Researcher: A tyrosine stands out on a strand of our target, a DUF551 domain-containing protein from Morganellaceae. The binder is an antibody Fv.

The target sequence, possibly a single domain, is: MQGTNWVKVSEGLPKDYMVVLTKNNGAIVRAIFIHDEEKNPTFIHFSRNGKRRILGDVTEWYSPINARG

The starting Fv is: VH: EVQLVQSGAEVKKPGSSVKVSCKASGGTGETYVVSWVRQAPGQGLEWMGGIIPVVDNTNYAQKFQGRVTITADESTSTAYMELSSLRSEDTAVYYCARLELGPNTFSLSWGQGTLVTVSS VL: NFMLTQPHSVSESPGKTVTISCTRSSGSIRSNYVYWYQQRPGSAPTTVIYRYTNRYSGVPDRFSGSIDSSSNSASLTISGLKTEDEADYYCQSAGVLNENSVFGGGTKLTVL

Here is the predicted structure of the unmutated complex.
Amino acid sequence: MQGTNWVKVSEGLPKDYMVVLTKNNGAIVRAIFIHDEEKNPTFIHFSRNGKRRILGDVTEWYSPINARG
Amino acid sequence: EVQLVQSGAEVKKPGSSVKVSCKASGGTGETYVVSWVRQAPGQGLEWMGGIIPVVDNTNYAQKFQGRVTITADESTSTAYMELSSLRSEDTAVYYCARLELGPNTFSLSWGQGTLVTVSS
Amino acid sequence: NFMLTQPHSVSESPGKTVTISCTRSSGSIRSNYVYWYQQRPGSAPTTVIYRYTNRYSGVPDRFSGSIDSSSNSASLTISGLKTEDEADYYCQSAGVLNENSVFGGGTKLTVL
């Protein structure tokens, strides 16, 4: 985990459909970033069996794959 | 364009299971959805469920919960749908559909369909 | 839980315009994306419209999609009808990742 390459949500957002790690109320949660049907930026965590949870308190995000690049 | 090739037609007895495969070619993104949709003779399209492999997430229609299992093998670019406890009303053409996602890519392709016939 | 209602059939002459409605029974039509599919006899469905109004690659611009919040519906409009447009048409409501999908009952388009 690279601690210094986290991006603050206030300073930038991922591209749509990126899978990212998020800081969400002190927890690290994996999510897909999208703009929803009304074009709102949204981080979505999917549980097994189809239940989705929109993450409401994401402060920072990180993409391990893009860190190589 | 992503191309989807499904496994061949099957004839099954009531009470058995069927597993249909859906192999993709041309798709290279990490983020994609595979959905399964069936169509009984003379009827409309019916969504069964889907999988988002990158986050290991499945979602099933309530009607099929407990009888359907959807899986994916990313190393072979193949998704599977298994329907158990087959009945005559499960006779249908089963389709896979694949939504490719990425920054500059949107693709929603359909497989050719797999006829599953359930008869005694 | 909701349903999408389409007319069972529509017909019109070549060169004319038809509109196929897709009305959502509860919750807003804008809560989920709407997709449209064409299915010719004996064939798999093909994608016509994605995410309300976008034409899929290769689809002629005489096909268009729209939504109307006041009637809580989506519509597929086909102008300049050709005999090759004779097919079944399905609307679908699905989330941003095509999850939790609902299909309409389908509309048989006859081109006379």

How does it sit on the target?

Modeller: It has no reliable placement. Every structure and outcome here is computed, with no experimental measurement behind it. H: and L: mark the binder's heavy and light chains, unprefixed residues are the target's, and numbering runs sequentially along each chain. Each round is compared with the parent, the best design so far.

Researcher: How do H:Pro103→Tyr and L:Arg51→Asp alter the interaction?

Modeller: The predicted interaction is diminished. CDR-H3 trades a rigid proline for an aromatic residue, and CDR-L2 has a charge reversed. Neither design is placed well enough for contacts to explain the loss.

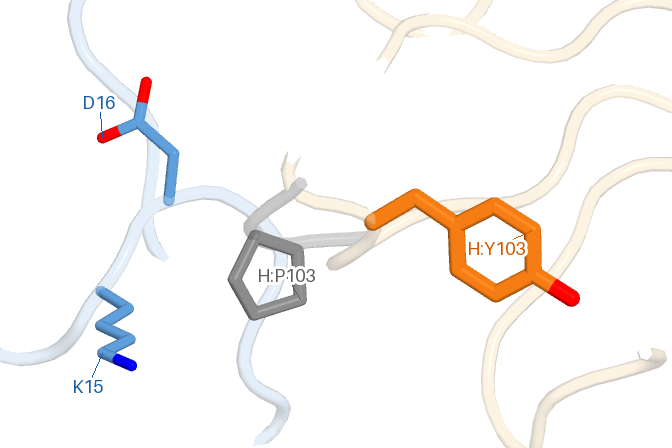
H:Pro103→Tyr with Lys15 and Asp16, showing the old side chain in gray, the new one in orange and target residues in blue. In every panel, a dashed line is a polar contact in that particular model; the discussion ignores those that don't recur across predictions.

Researcher: In what direction, if any, would L:Tyr52→Ile with L:Leu97→Ser move binding?

Modeller: Downward, by prediction. CDR-L2 loses an aromatic ring and CDR-L3 swaps a hydrophobic side chain for a small polar one. The pose stays uncertain, and either mutation could be responsible.

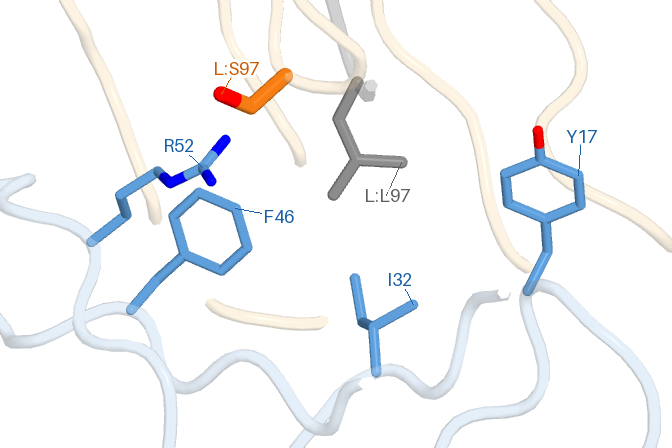
L:Leu97→Ser with target Tyr17, Ile32, Phe46 and Arg52.

Researcher: Would you expect H:Pro103→Met and L:Tyr33→Val to help the binder engage?

Modeller: No, they should hinder it. Methionine frees the CDR-H3 backbone from proline's constraint, while valine removes a ring from CDR-L1. There are no trustworthy contacts to compare.

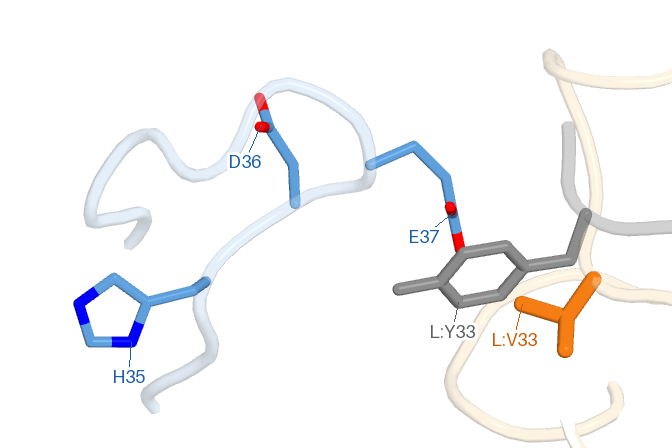
L:Tyr33→Val with target His35, Asp36 and Glu37.

Researcher: What does H:Val55→Trp do to the interaction?

Modeller: It weakens the modelled interaction. Tryptophan adds considerable bulk to CDR-H2, but with the placement unresolved, crowding is only a guess.

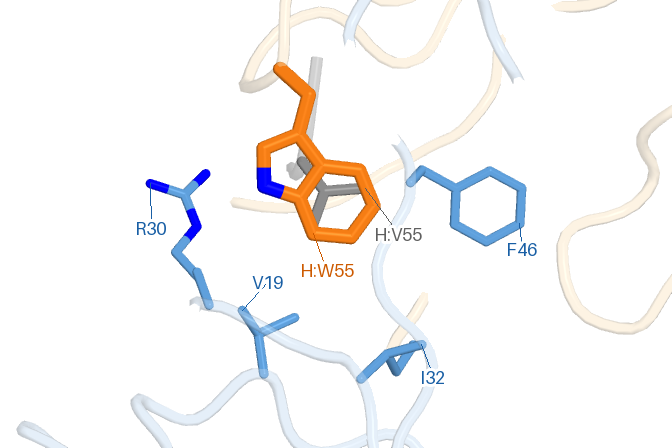
H:Val55→Trp with target Val19, Arg30, Ile32 and Phe46.

Researcher: Which way would H:Val55→Lys with H:Gly102→Ile move binding?

Modeller: Predicted binding goes down. CDR-H2 gains a positive charge and CDR-H3 exchanges a flexible glycine for a branched residue. No dependable pose emerges to show why.

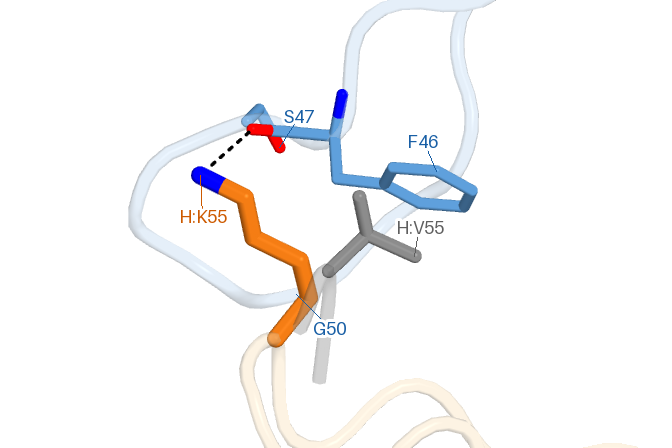
H:Val55→Lys with target Phe46, Ser47 and Gly50, the old binder laid onto the new pose.

Researcher: Should H:Leu101→Thr help engagement?

Modeller: No, it is expected to hinder it. This CDR-H3 side chain becomes shorter and more polar. Lost hydrophobic surface may matter, though neither version docks convincingly.

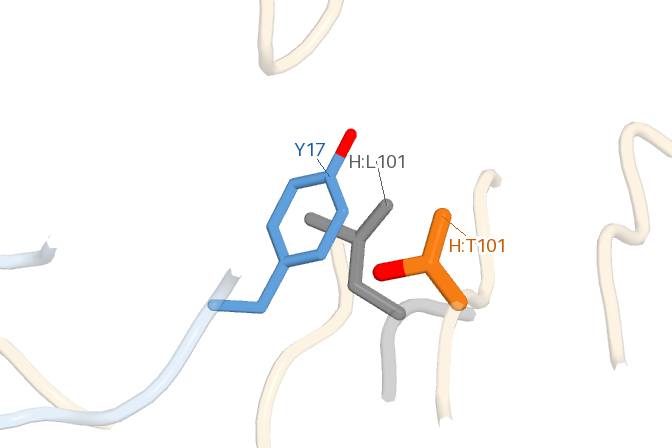
H:Leu101→Thr with target Tyr17.

Researcher: How does H:Thr31→Val change the interaction?

Modeller: The computed interaction is diminished. A methyl replaces a hydroxyl in CDR-H1, keeping the shape but removing side-chain hydrogen bonding. The contacts are too uncertain to supply a reason.

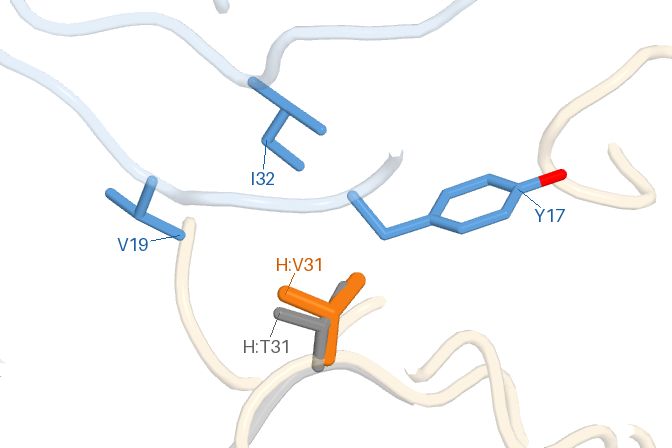
H:Thr31→Val with target Tyr17, Val19 and Ile32.

Researcher: Where would L:Leu97→Lys take binding?

Modeller: Downward in the prediction, so the starting design remains the parent. Like serine earlier, lysine makes this CDR-L3 position polar. That hints at a hydrophobic preference, without a settled pose to support it.

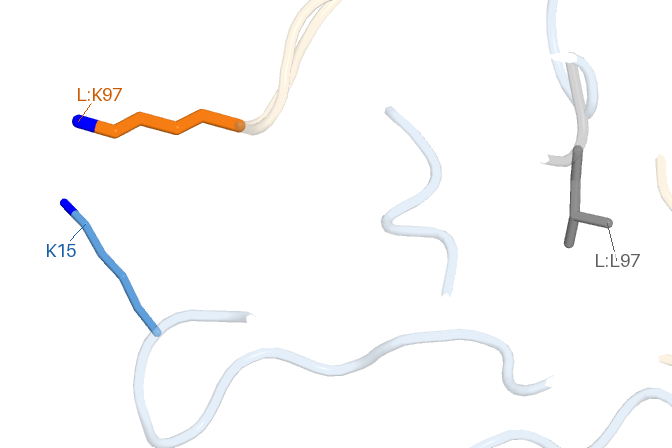
L:Leu97→Lys with target Lys15, the old binder laid onto the new pose.

Researcher: Would L:Ser31→Lys and L:Asn98→Phe help the binder engage?

Modeller: Yes, they should help greatly, and both carry forward. The Fv now takes a well-defined pose. Yet L:Lys31 in CDR-L1 only grazes Glu37, and L:Phe98 in CDR-L3 makes no consistent target contact. Lysine may complement the acidic stretch around Glu37, or phenylalanine may shape its loop, but direct contacts don't explain the gain and neither mutation can be credited alone.

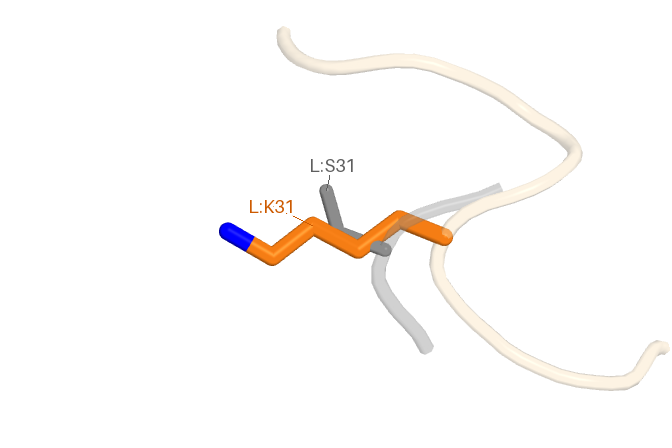
L:Ser31→Lys, with no target residue near enough to be drawn.

Researcher: How does L:Leu97→Phe alter the interaction?

Modeller: The predicted interaction is enhanced, and this becomes the parent. Leucine rests against Tyr17 and Phe46, whereas phenylalanine lies against Ile32, Ile34 and Phe46. Its broad ring probably covers these hydrophobic strand residues better. Elsewhere, H:Thr31 gains packing with Tyr17 and H:Asn57 with Gly50, while L:Val96 draws away from Asp36 and Glu37.

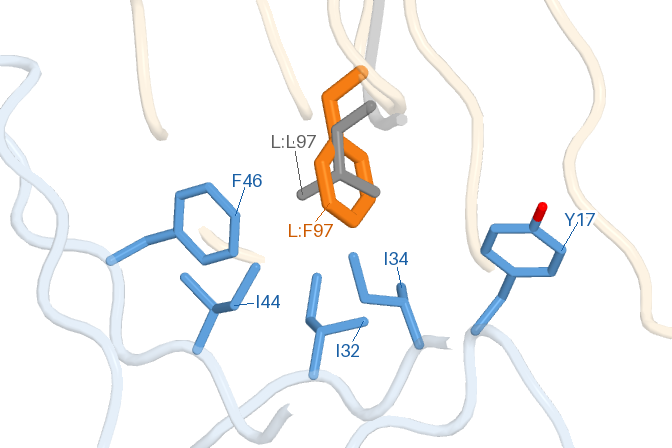
L:Leu97→Phe with target Tyr17, Ile32, Ile34, Ile44 and Phe46.

Researcher: In what direction would H:Thr31→Val together with H:Leu99→Ala move binding?

Modeller: Upward, as modelled, and both are kept. H:Thr31 touches Tyr17 and hydrogen-bonds to its backbone. Valine gives up that bond but contacts both Tyr17 and Ile32. H:Glu30 also reaches Val19, and L:Phe97 adds Tyr17. At H:99 in CDR-H3, neither side chain has a lasting target contact. The same valine is unfavorable in the starting design, so any benefit may depend on the settled pose or the accompanying alanine.

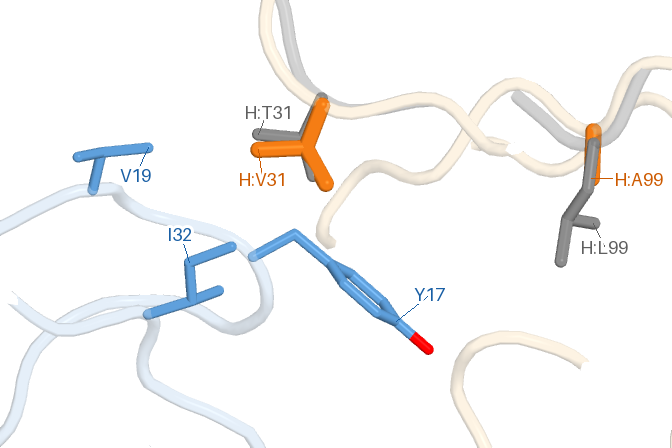
H:Thr31→Val and H:Leu99→Ala with target Tyr17, Val19 and Ile32.

Researcher: Do you expect H:Ile52→Trp and H:Pro103→Arg to help?

Modeller: No, they should hinder engagement severely. In CDR-H2, tryptophan keeps isoleucine's contact with Phe46 and adds Ile32, but arginine loses proline's packing against Lys15, whose charge might repel it. H:Glu30 also loses Val19, H:Val31 loses Ile32, and H:Asn57 loses Gly50. The large ring may be displacing its neighbors, though the two mutations can't be separated.

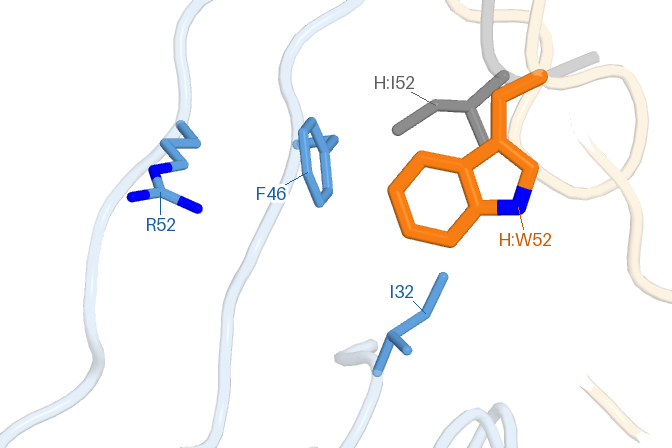
H:Ile52→Trp with target Ile32, Phe46 and Arg52.

Researcher: What do H:Glu30→Leu and H:Thr58→Ser do to the interaction?

Modeller: They leave the predicted interaction about the same, so the parent stays. Leucine in CDR-H1 meets Val19 just as glutamate does, suggesting that this contact needs no charge. In CDR-H2, serine and threonine both merely brush Gly50. The hydrogen bond from H:Asn57 to Arg52 disappears without an evident net cost.

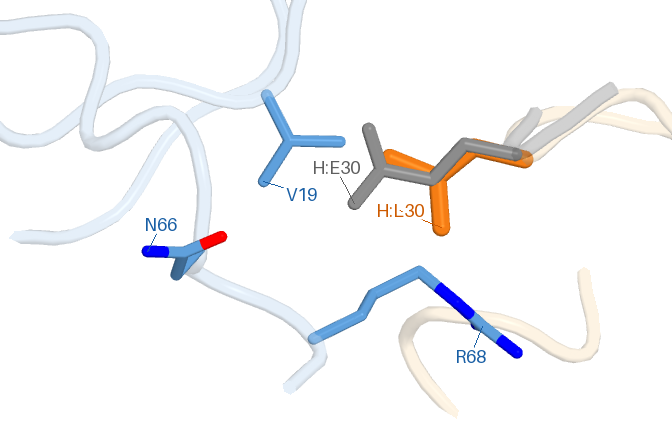
H:Glu30→Leu with target Val19, Asn66 and Arg68.

Researcher: Which way, if any, would H:Val31→Ile with L:Asn32→Arg shift binding?

Modeller: Computed binding falls. Isoleucine keeps Tyr17 but loses valine's contact with Ile32, perhaps because its extra carbon fits poorly. In CDR-L1, arginine only skims Glu37, as asparagine does. A salt bridge appears between L:Lys31 and Glu38, but it doesn't rescue the pair.

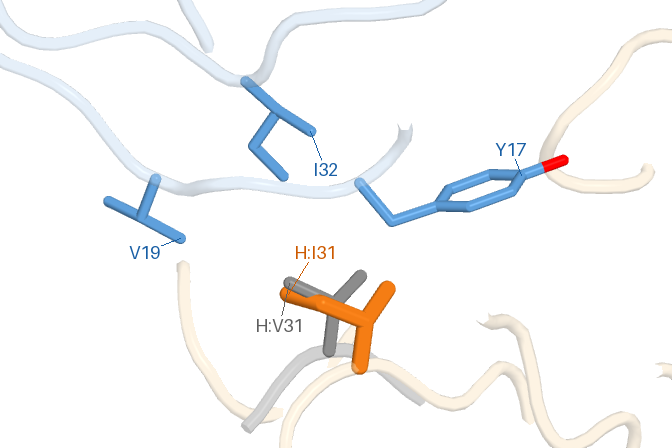
H:Val31→Ile with target Tyr17, Val19 and Ile32.

Researcher: Would H:Gly102→Ser and L:Phe97→Leu aid engagement?

Modeller: No, they are expected to hinder it. Serine, like glycine, makes only glancing contact with Asp16 and Tyr17. Leucine retains Tyr17 and Phe46 but gives up Ile32 and Ile34. H:Val31 loses Ile32 too, and H:Asn57 loses both its Gly50 packing and its hydrogen bond to the Ser47 backbone. This fits phenylalanine's earlier advantage, although serine may contribute.

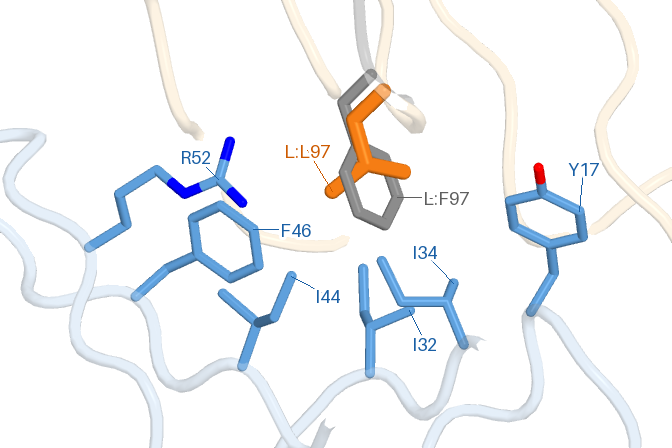
L:Phe97→Leu with target Tyr17, Ile32, Ile34, Ile44, Phe46 and Arg52.

Researcher: How do H:Val55→Glu and L:Gly95→Tyr affect the interaction?

Modeller: The modelled interaction is greatly diminished, and the binder no longer has a reliable pose. In the parent, H:Val55 sits against Ile32 and Phe46, while L:Gly95 in CDR-L3 just reaches Glu37. Burying a carboxylate against hydrophobic residues is costly, and replacing glycine with tyrosine could distort the loop. Either might account for the result.

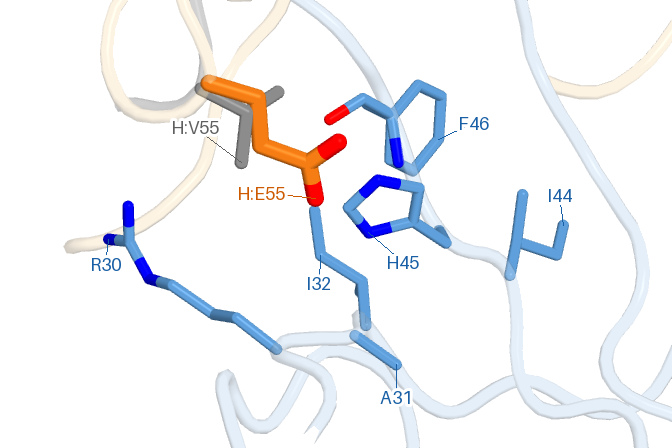
H:Val55→Glu with target Arg30, Ala31, Ile32, Ile44, His45 and Phe46, the variant laid onto the parent's pose.

Researcher: In what direction would L:Phe97→Tyr move binding?

Modeller: Sharply downward, by prediction. The ring still meets Tyr17, Ile32 and Phe46, losing only Ile34, which seems too little to explain the drop. The added hydroxyl plausibly has to shed water in a hydrophobic spot without finding a hydrogen-bond partner. That is consistent with the poorer serine and lysine variants here.

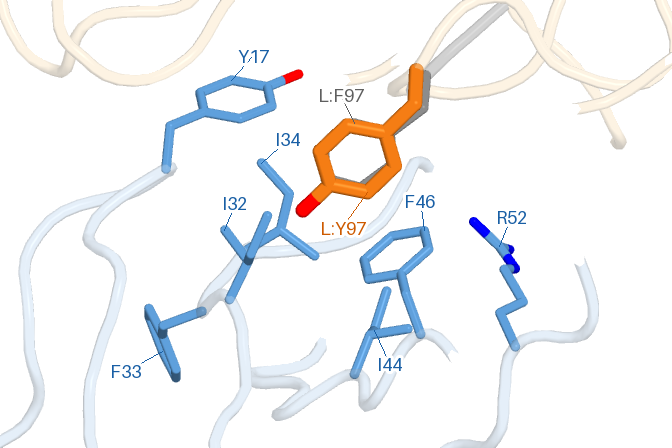
L:Phe97→Tyr with target Tyr17, Ile32, Phe33, Ile34, Ile44, Phe46 and Arg52.

Researcher: Would you expect L:Tyr52→His to help?

Modeller: No, predicted engagement seems about unchanged, and the parent is retained. This CDR-L2 tyrosine scarcely reaches Glu37, and histidine has no persistent contact, so there is probably little at stake at this edge of the interface.

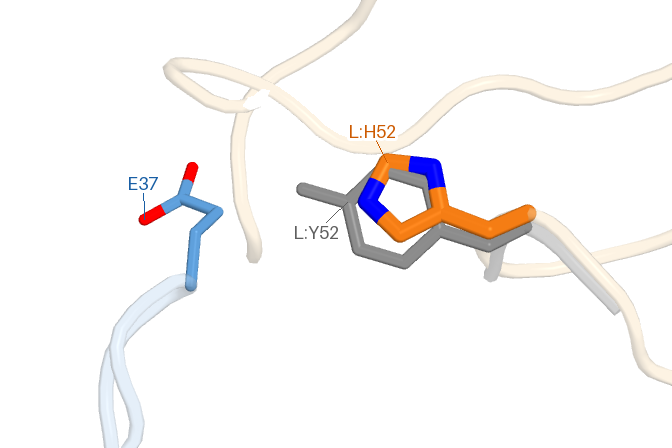
L:Tyr52→His with target Glu37.

Researcher: Which design comes out best overall?

Modeller: The one carrying L:Ser31→Lys, L:Asn98→Phe, L:Leu97→Phe, H:Thr31→Val and H:Leu99→Ala. Its interface is confidently modelled, and its predicted binding is far better than the starting design's.

Its sequence is: VH: EVQLVQSGAEVKKPGSSVKVSCKASGGTGEVYVVSWVRQAPGQGLEWMGGIIPVVDNTNYAQKFQGRVTITADESTSTAYMELSSLRSEDTAVYYCARAELGPNTFSLSWGQGTLVTVSS VL: NFMLTQPHSVSESPGKTVTISCTRSSGSIRKNYVYWYQQRPGSAPTTVIYRYTNRYSGVPDRFSGSIDSSSNSASLTISGLKTEDEADYYCQSAGVFFENSVFGGGTKLTVL

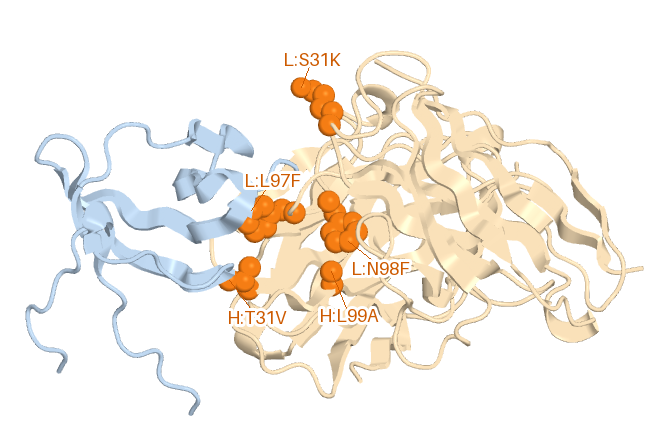
The whole final complex, with the target in pale blue, the binder in pale orange and side chains that differ from the start as orange spheres.

Researcher: What does this target want from a binder?

Modeller: The predictions favor closely fitted hydrophobic cover over Tyr17, Ile32, Ile34 and Phe46. The clearest preference is phenylalanine at L:97, which touches all four. Around it sit aliphatic side chains: H:Val31 on Tyr17 and Ile32, H:Ile52 on Phe46, H:Val55 on Ile32 and Phe46, H:Leu101 on Tyr17, and L:Val96 on Tyr17 and Ile34.

Polar partners surround that patch, though their individual value is untested. H:Asp56 and L:Glu99 form salt bridges with Arg48 and Arg52 respectively. H:Asn57 hydrogen-bonds to Arg52 and the backbone of Ser47 and Lys51, and L:Arg51 hydrogen-bonds to Tyr17. At the rim, H:Pro103 leans on Lys15 and L:Tyr33 on Glu37.

The predictions also favor keeping L:Lys31 and L:Phe98 as a pair, despite their scant contact. They disfavor polarity at L:97, even a single hydroxyl. Less certainly, since the evidence comes from paired mutations or unsettled poses, they disfavor charge at H:55, replacing H:Pro103, and extra bulk at H:31, H:52 or H:55.